# Shaping a nanobody against a plasmid stabilization protein

The target is a plasmid stabilization protein from Pseudomonadota, or possibly one domain of it. The site is a largely helical surface, bordered by strands, that mixes hydrophobic and charged side chains.

Target sequence: MPSYRIEIAKQAQKQLRRLPVRVQENIAEKIAILGINPVNPGLDIKRLVNNPLGEFRLRVGNYRVIFNRDDTIRIIQIILIGHRKLIYK

Starting nanobody: QLQLVESGGGLVQAGGSLRLSCTASGSYSVAGWFRQGPGKEREFVAYITASGGSTYYADSVKGRFTISRDNAKNTLYLQMNSLKSEDTAVYYCAAYNIFGKDPQVWGKGTRVTVSS

Modelled complex:
Amino acid sequence: MPSYRIEIAKQAQKQLRRLPVRVQENIAEKIAILGINPVNPGLDIKRLVNNPLGEFRLRVGNYRVIFNRDDTIRIIQIILIGHRKLIYK
Amino acid sequence: QLQLVESGGGLVQAGGSLRLSCTASGSYSVAGWFRQGPGKEREFVAYITASGGSTYYADSVKGRFTISRDNAKNTLYLQMNSLKSEDTAVYYCAAYNIFGKDPQVWGKGTRVTVSS
Repeated sequence: MPSYRIEIAKQAQKQLRRLPVRVQENIAEKIAILGINPVNPGLDIKRLVNNPLGEFRLRVGNYRVIFNRDDTIRIIQIILIGHRKLIYK
Repeated sequence: QLQLVESGGGLVQAGGSLRLSCTASGSYSVAGWFRQGPGKEREFVAYITASGGSTYYADSVKGRFTISRDNAKNTLYLQMNSLKSEDTAVYYCAAYNIFGKDPQVWGKGTRVTVSS
């Protein structure tokens, strides 16, 4: 399984930095695993259907990471990071 | 800035063992090993998380390889047992820190040759 490059949108970087440090660490760890092996069964990923935010959602506790994945150039683009109650609004 | 230096590669007979090391110059969230055999794509071998020490292995090495860390030395290990000819590859250490300038950093690799 080849690795994917991780690109993190400026907005997502800002969103991540506002979170408690332990949450930042947990989310960063899951994003790293996503780049190493995006089909790892330990990742809680859901495809988003007809969602203008993005193609996929990664669950990290009460938080969500919205991302796109391009399998041709092997890039994962992190679009948004936020609490589950706020990120879809 | 984050730099990774691998060591421990070499020539070993099939059925033998070898331990690879990777020393990191900084912090990361996850680190692991990839390998690239002759004429093949680089493939995932194993990773370990910095926070909880959770590990994950590719099916092809599970039960034979063990990844571990020494936090005091900031060093990652890959213990390779029951080596097979198909394990012949250049082994690369990789580390991930999404807060860094480069979220993903690679070592230069260390060669492992398994002879029959």

All structures and outcomes here are predictions of a structural model, plausible but never measured. Numbering runs sequentially along each chain and follows no antibody scheme. Each round edits the incumbent, the best binder so far.

## Around target E29 and N40

Round 1. Binder T49 and S51 contact target E29, while Y56 rests on target N40 and P41. What does T49S+S51I+Y56R do?

Prediction: Predicted binding is far weaker, and the starting design stays. No reliable pose emerges, so contacts cannot explain the loss.

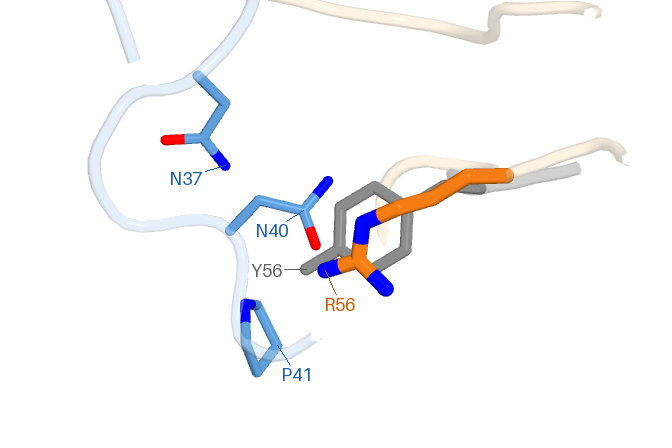
Y56R near target N37, N40 and P41, with the old side chain gray, the new one orange and target residues blue. Dashes in these pictures mark polar contacts in a single prediction; the text follows the consensus of the predictions, so the two can differ.

Round 2. Binder Y47 lies against target I33 and I36 and hydrogen-bonds to N40. How does Y47N fare?

Prediction: Predicted affinity falls sharply. The binder cannot be placed with confidence, but asparagine is probably too small and polar to replace a ring covering two isoleucines.

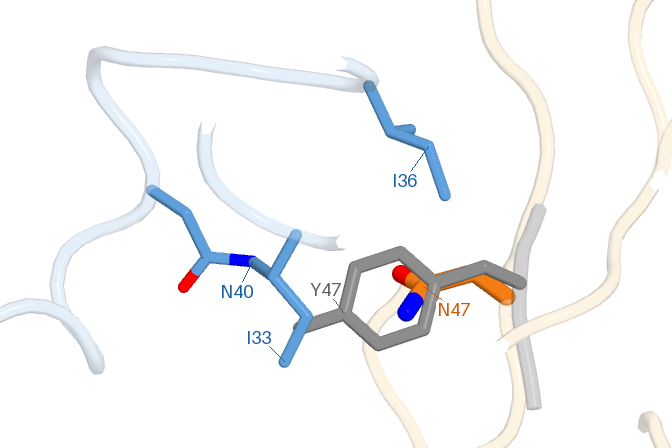
Y47N beside target I33, I36 and N40.

## The central helix and its flanks

Round 3. Binder V30 and Y96 both touch target A32 and I36, and V30 also meets E29. What follows from V30I+Y96F?

Prediction: Predicted affinity is about level, so the incumbent stays. I30 keeps only target A32, while F96 reaches I6, A28, I31 and A32. Added packing may offset lost hydrogen bonds to target M1 and N40.

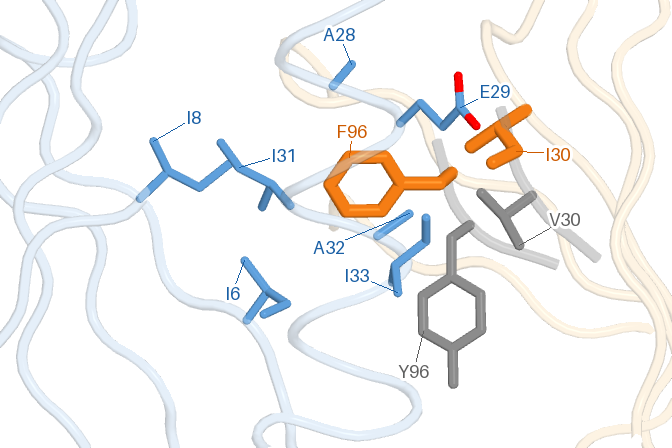
V30I+Y96F among target I6, A28, I31 and A32.

Round 4. Binder S29 grazes target A28 and E29, T49 leans on E29, and P103 brushes I6. What about S29V+T49S+P103N?

Prediction: The set is computed to be unfavorable. V29 meets target A28, S49 keeps E29, and N103 hydrogen-bonds to the I6 backbone. Packing lost by binder F34 and W106 may outweigh these contacts.

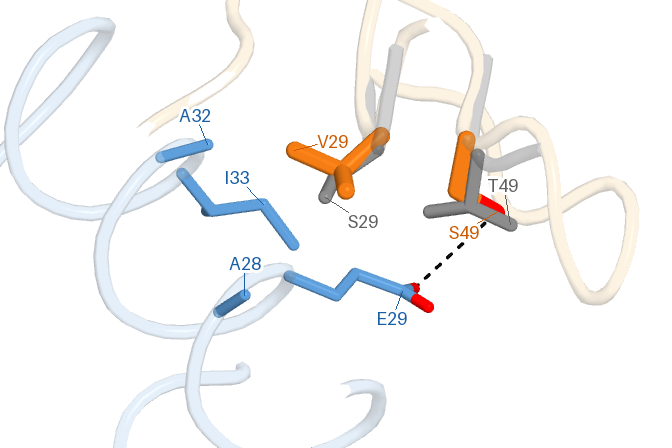
S29V+T49S near target A28 and E29.

Round 5. Binder S51 hydrogen-bonds to target E29, and F99 covers L16, R17 and A28. How does S51Y+F99A compare?

Prediction: Predicted affinity is lower. Y51 reaches target R22 and E25, but A99 holds only R17, and hydrogen bonds to M1 and N40 disappear. Removing the ring from target L16 plausibly contributes.

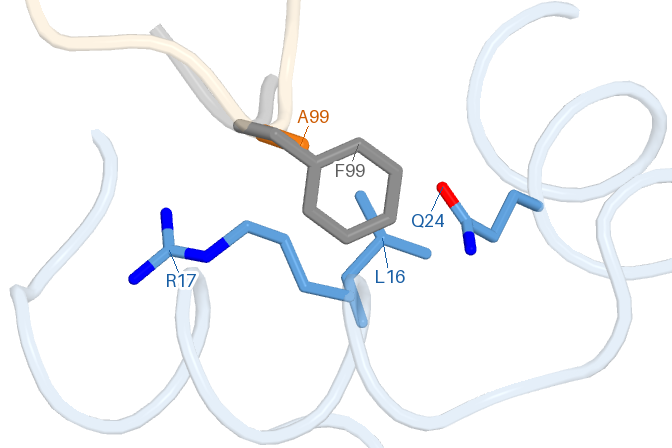
F99A near target L16, R17 and Q24, with the old binder laid onto the new pose.

Round 6. Binder S29 skims target A28 and E29, and T49 sits against E29. What does S29T+T49S bring?

Prediction: A large predicted loss. T29 finds no stable partner, S49 scarcely reaches target E29, and hydrogen bonds to E29 and N40 go. Even conservative edits seem able to loosen this face.

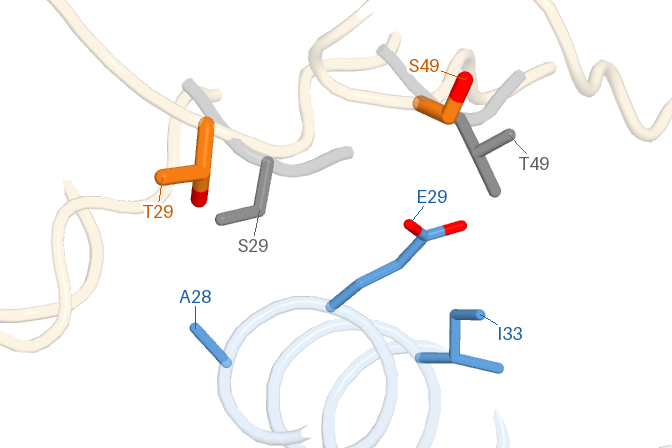
S29T+T49S beside target A28, E29 and I33.

Round 7. Binder Y56 touches target N40 and P41, while I98 nestles among I8, A28 and I31. What happens with Y56M+I98W?

Prediction: Modelled binding is much weaker. W98 adds target I6, A32 and a hydrogen bond to the A28 backbone, but M56 hardly meets N40, and bonds to M1 and N40 vanish. Either tryptophan's bulk or the missing tyrosine could unsettle the interface.

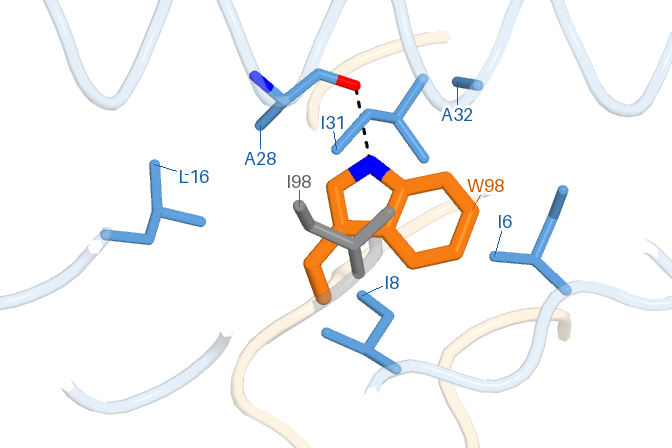
I98W among target I6, I8, A28, I31 and A32.

Round 8. Binder S54 has no steady partner, Y96 lies on target A32 and I36, and P103 grazes I6. What comes of S54R+Y96F+P103N?

Prediction: Predicted affinity rises, and all three edits enter the incumbent. R54 forms a salt bridge with target E29, which loses its bond to binder S51. F96 keeps the old packing, and N103 hydrogen-bonds to the target's I6 backbone. Charge pairing is a likely contributor, though no edit is isolated.

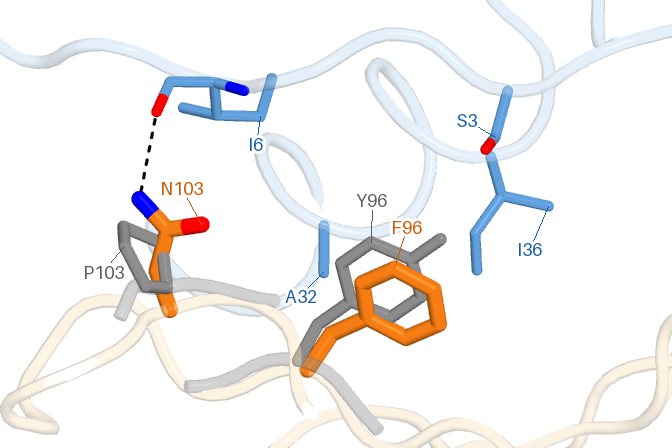
Y96F+P103N near target S3, I6, A32 and I36.

## The acidic patch and neighboring isoleucines

Round 9. Binder S29 brushes target A28 and E29, R54 pairs with E29, and Y56 covers N40 and P41. How does S29I+R54H+Y56T fare?

Prediction: It is computed to be strongly unfavorable. I29 packs against target A28 and E29, but H54 loses the salt bridge and T56 has no lasting contact. Histidine, shorter and mostly neutral, probably substitutes poorly for arginine.

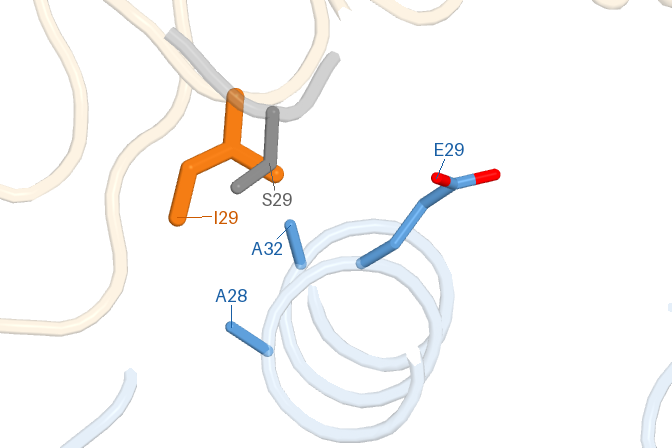
S29I beside target A28, E29 and A32.

Round 10. Binder Y47 contacts target I33, I36 and N40, and Y56 meets N40 and P41. What does Y47S+Y56F do?

Prediction: Predicted affinity is far lower. The pose shifts, both new residues contact target E29, and binder V30 leaves target A32 and I36. Losing the ring at 47 may remove an anchor.

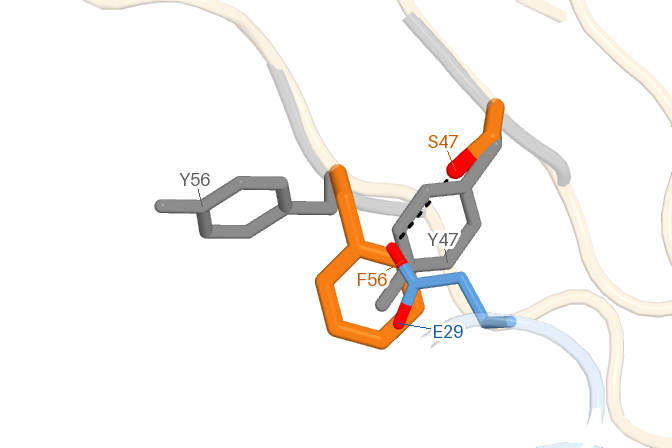
Y47S+Y56F near target E29, with the old binder laid onto the new pose.

Round 11. Binder Y47 spans target I33, I36 and N40, while T49 touches E29. What about Y47L+T49E?

Prediction: Expected binding is much weaker. L47 retains only target I36. E49 forms a salt bridge with target K30 but also sits close to E29, so repulsion may compound the reduced packing.

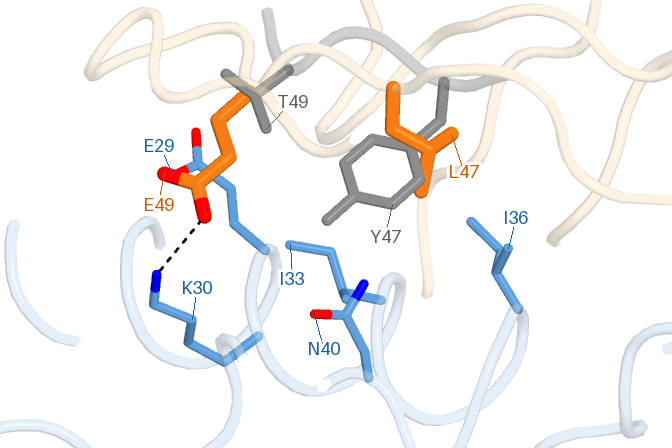
Y47L+T49E among target E29, K30, I33, I36 and N40.

## Around target L16 and A28

Round 12. Binder F99 rests on target L16, R17, Q24 and A28. What does F99Y change?

Prediction: Predicted affinity hardly moves, and F99 stays. Tyrosine keeps target L16 and R17 and hydrogen-bonds to Q24, while contacts with N40 fade elsewhere. Either ring appears to suit this patch.

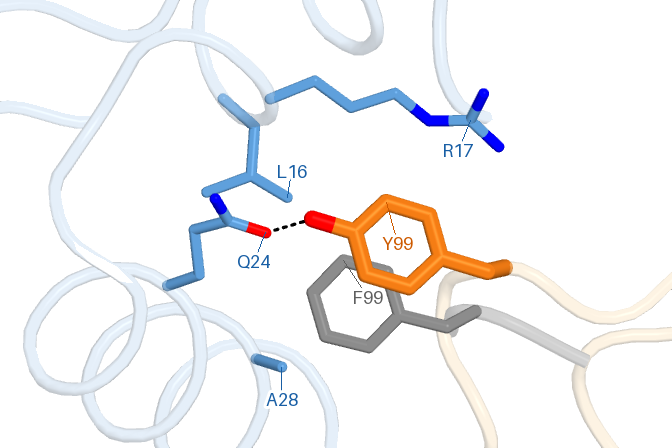
F99Y beside target L16, R17, Q24 and A28.

Round 13. Binder Y47 touches target I33, I36 and N40, R54 pairs with E29, and I98 meets I8, A28 and I31. How does Y47N+R54K+I98N compare?

Prediction: The predicted loss is large, with no dependable pose to inspect. Y47N was already very costly alone, so little can be inferred about the other edits.

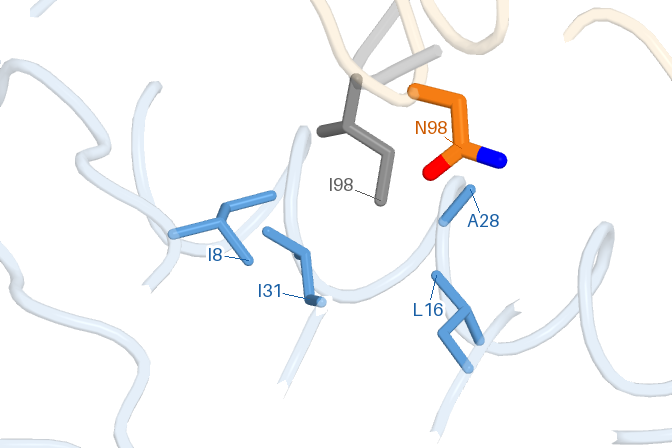
I98N near target I8, L16, A28 and I31.

Round 14. Binder S29 only skims target A28 and E29. What follows from S29N?

Prediction: Predicted binding is stronger, and N29 joins the incumbent. It settles against target A28 as the pose shifts, bringing binder F96 onto target I6 and I31. This reseating may explain the gain, despite reduced packing on target I36 and loss of binder Y47's bond to N40.

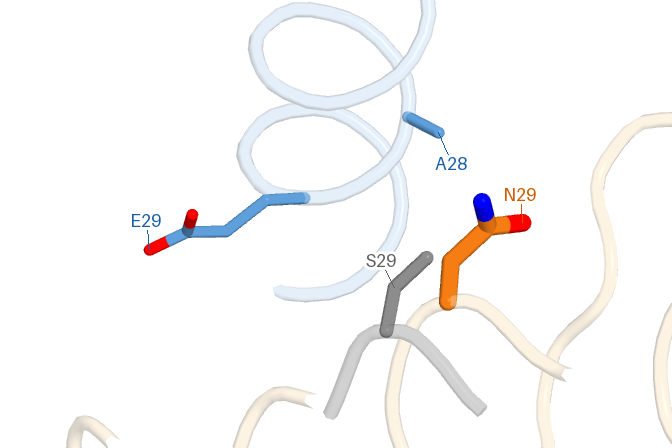
S29N beside target A28 and E29.

## From the I6 strand across the helix

Round 15. Binder V30 contacts target E29 and A32, T49 meets E29, and Q104 has no stable contact. What does V30L+T49S+Q104M bring?

Prediction: Predicted affinity falls. L30 keeps only target A32, S49 just grazes E29, and M104 remains unengaged. The looser hold on E29, and loss of binder N103's bond to target I6, may be responsible.

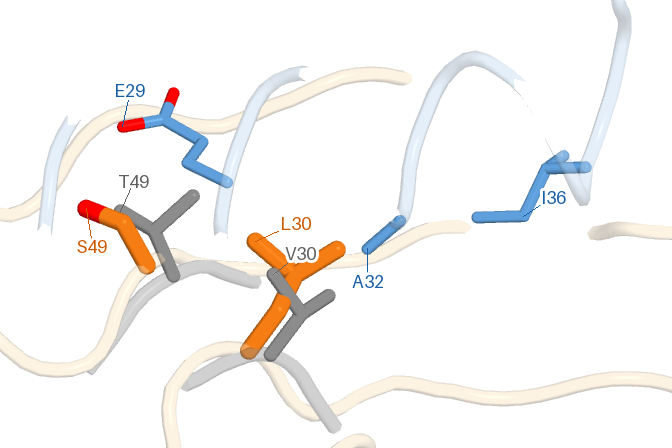
V30L+T49S near target E29, A32 and I36.

Round 16. Binder S51 brushes target E25, and N103 hydrogen-bonds to the I6 backbone. How does S51Y+N103F fare?

Prediction: The pair is computed to be unfavorable. Y51 lies on target E25, and F103 covers I6, I8, I31 and A32, while binder F96 loses I6 and I31. Phenylalanine gives up the hydrogen bond and may compete with F96 for one surface.

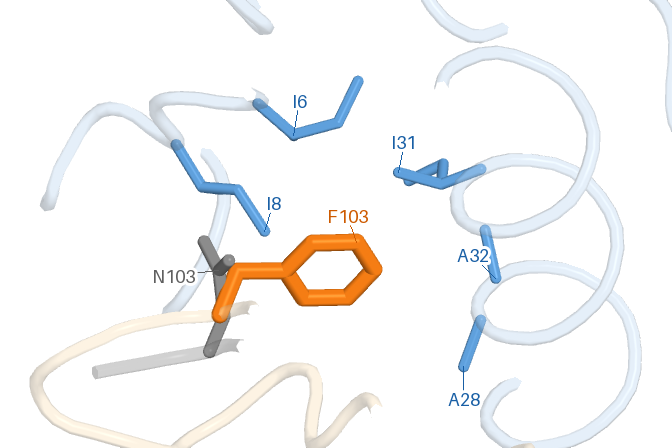
N103F among target I6, I8, I31 and A32.

Round 17. Binder N29 rests on target A28, T49 touches E29, and K101 lacks a steady partner. What happens with N29V+T49S+K101E?

Prediction: Modelled affinity drops steeply. V29 touches target A28 and E29, S49 keeps E29, and E101 stays free. The contacts do not explain the loss.

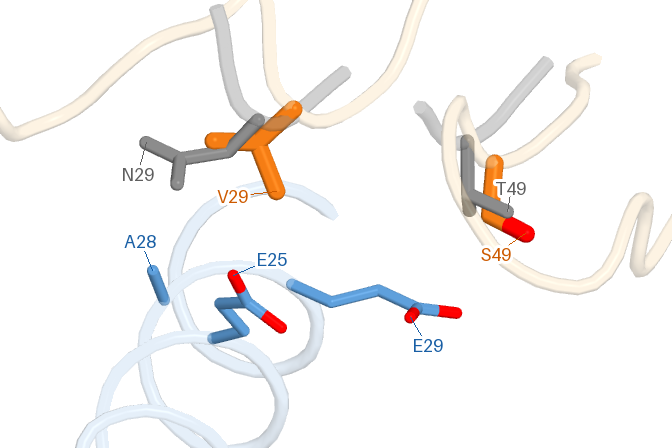
N29V+T49S near target E25, A28 and E29.

Round 18. Binder V30 sits against target E29 and A32, while T55 makes no lasting contact. What does V30I+T55K do?

Prediction: A predicted gain, and both edits are kept. I30 only brushes target E29, A32 and I33, K55 has no steady partner, and binder Y56 gains packing against target E29. Lysine might add longer-range attraction to this acidic patch, but the cause is unresolved.

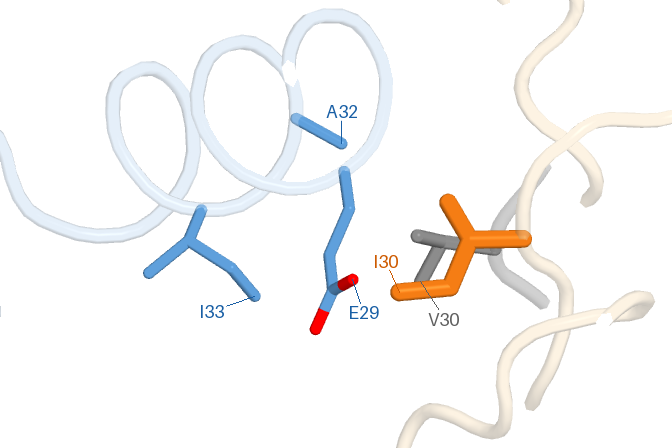
V30I beside target E29, A32 and I33.

## The whole interface

The best design carries S29N+V30I+S54R+T55K+Y96F+P103N. Its predicted binding is far stronger than the starting nanobody's, and its interface is modelled with confidence.

Final sequence: QLQLVESGGGLVQAGGSLRLSCTASGSYNIAGWFRQGPGKEREFVAYITASGGRKYYADSVKGRFTISRDNAKNTLYLQMNSLKSEDTAVYYCAAFNIFGKDNQVWGKGTRVTVSS

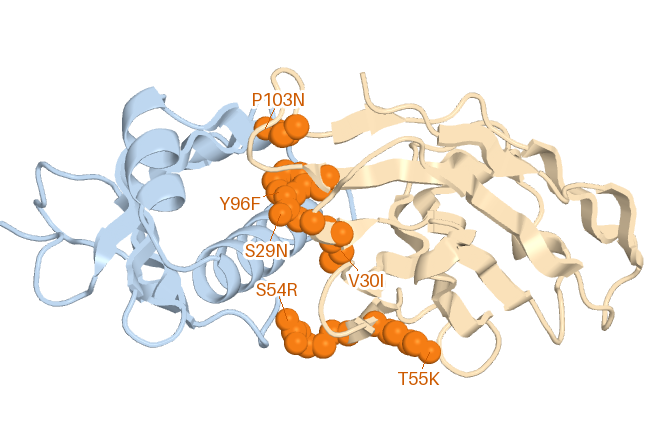
The final complex, with the target pale blue, the binder pale orange and side chains that differ from the start as orange spheres.

The predictions favor hydrophobic coverage: binder Y47 and F44 on target I36, F96 on I6 and A32, I98 on I8, L16 and A28, and an aromatic ring at 99 over L16 and R17. Asparagine is favored at binder 29, the only gain traced to a single edit.

Around that packing, the favored design pairs binder R54 with target E29 and binder E41 with target R74. Binder S51, Y56 and N103 hydrogen-bond to target E25, E29 and the I6 backbone, respectively.

The predictions argue most directly against shrinking binder Y47. Replacing binder T49, Y56 or I98 always accompanies a predicted loss too, though only in combination with other edits. They also suggest avoiding negative charge beside target E29, and bulky rings that gain contacts at their neighbors' expense.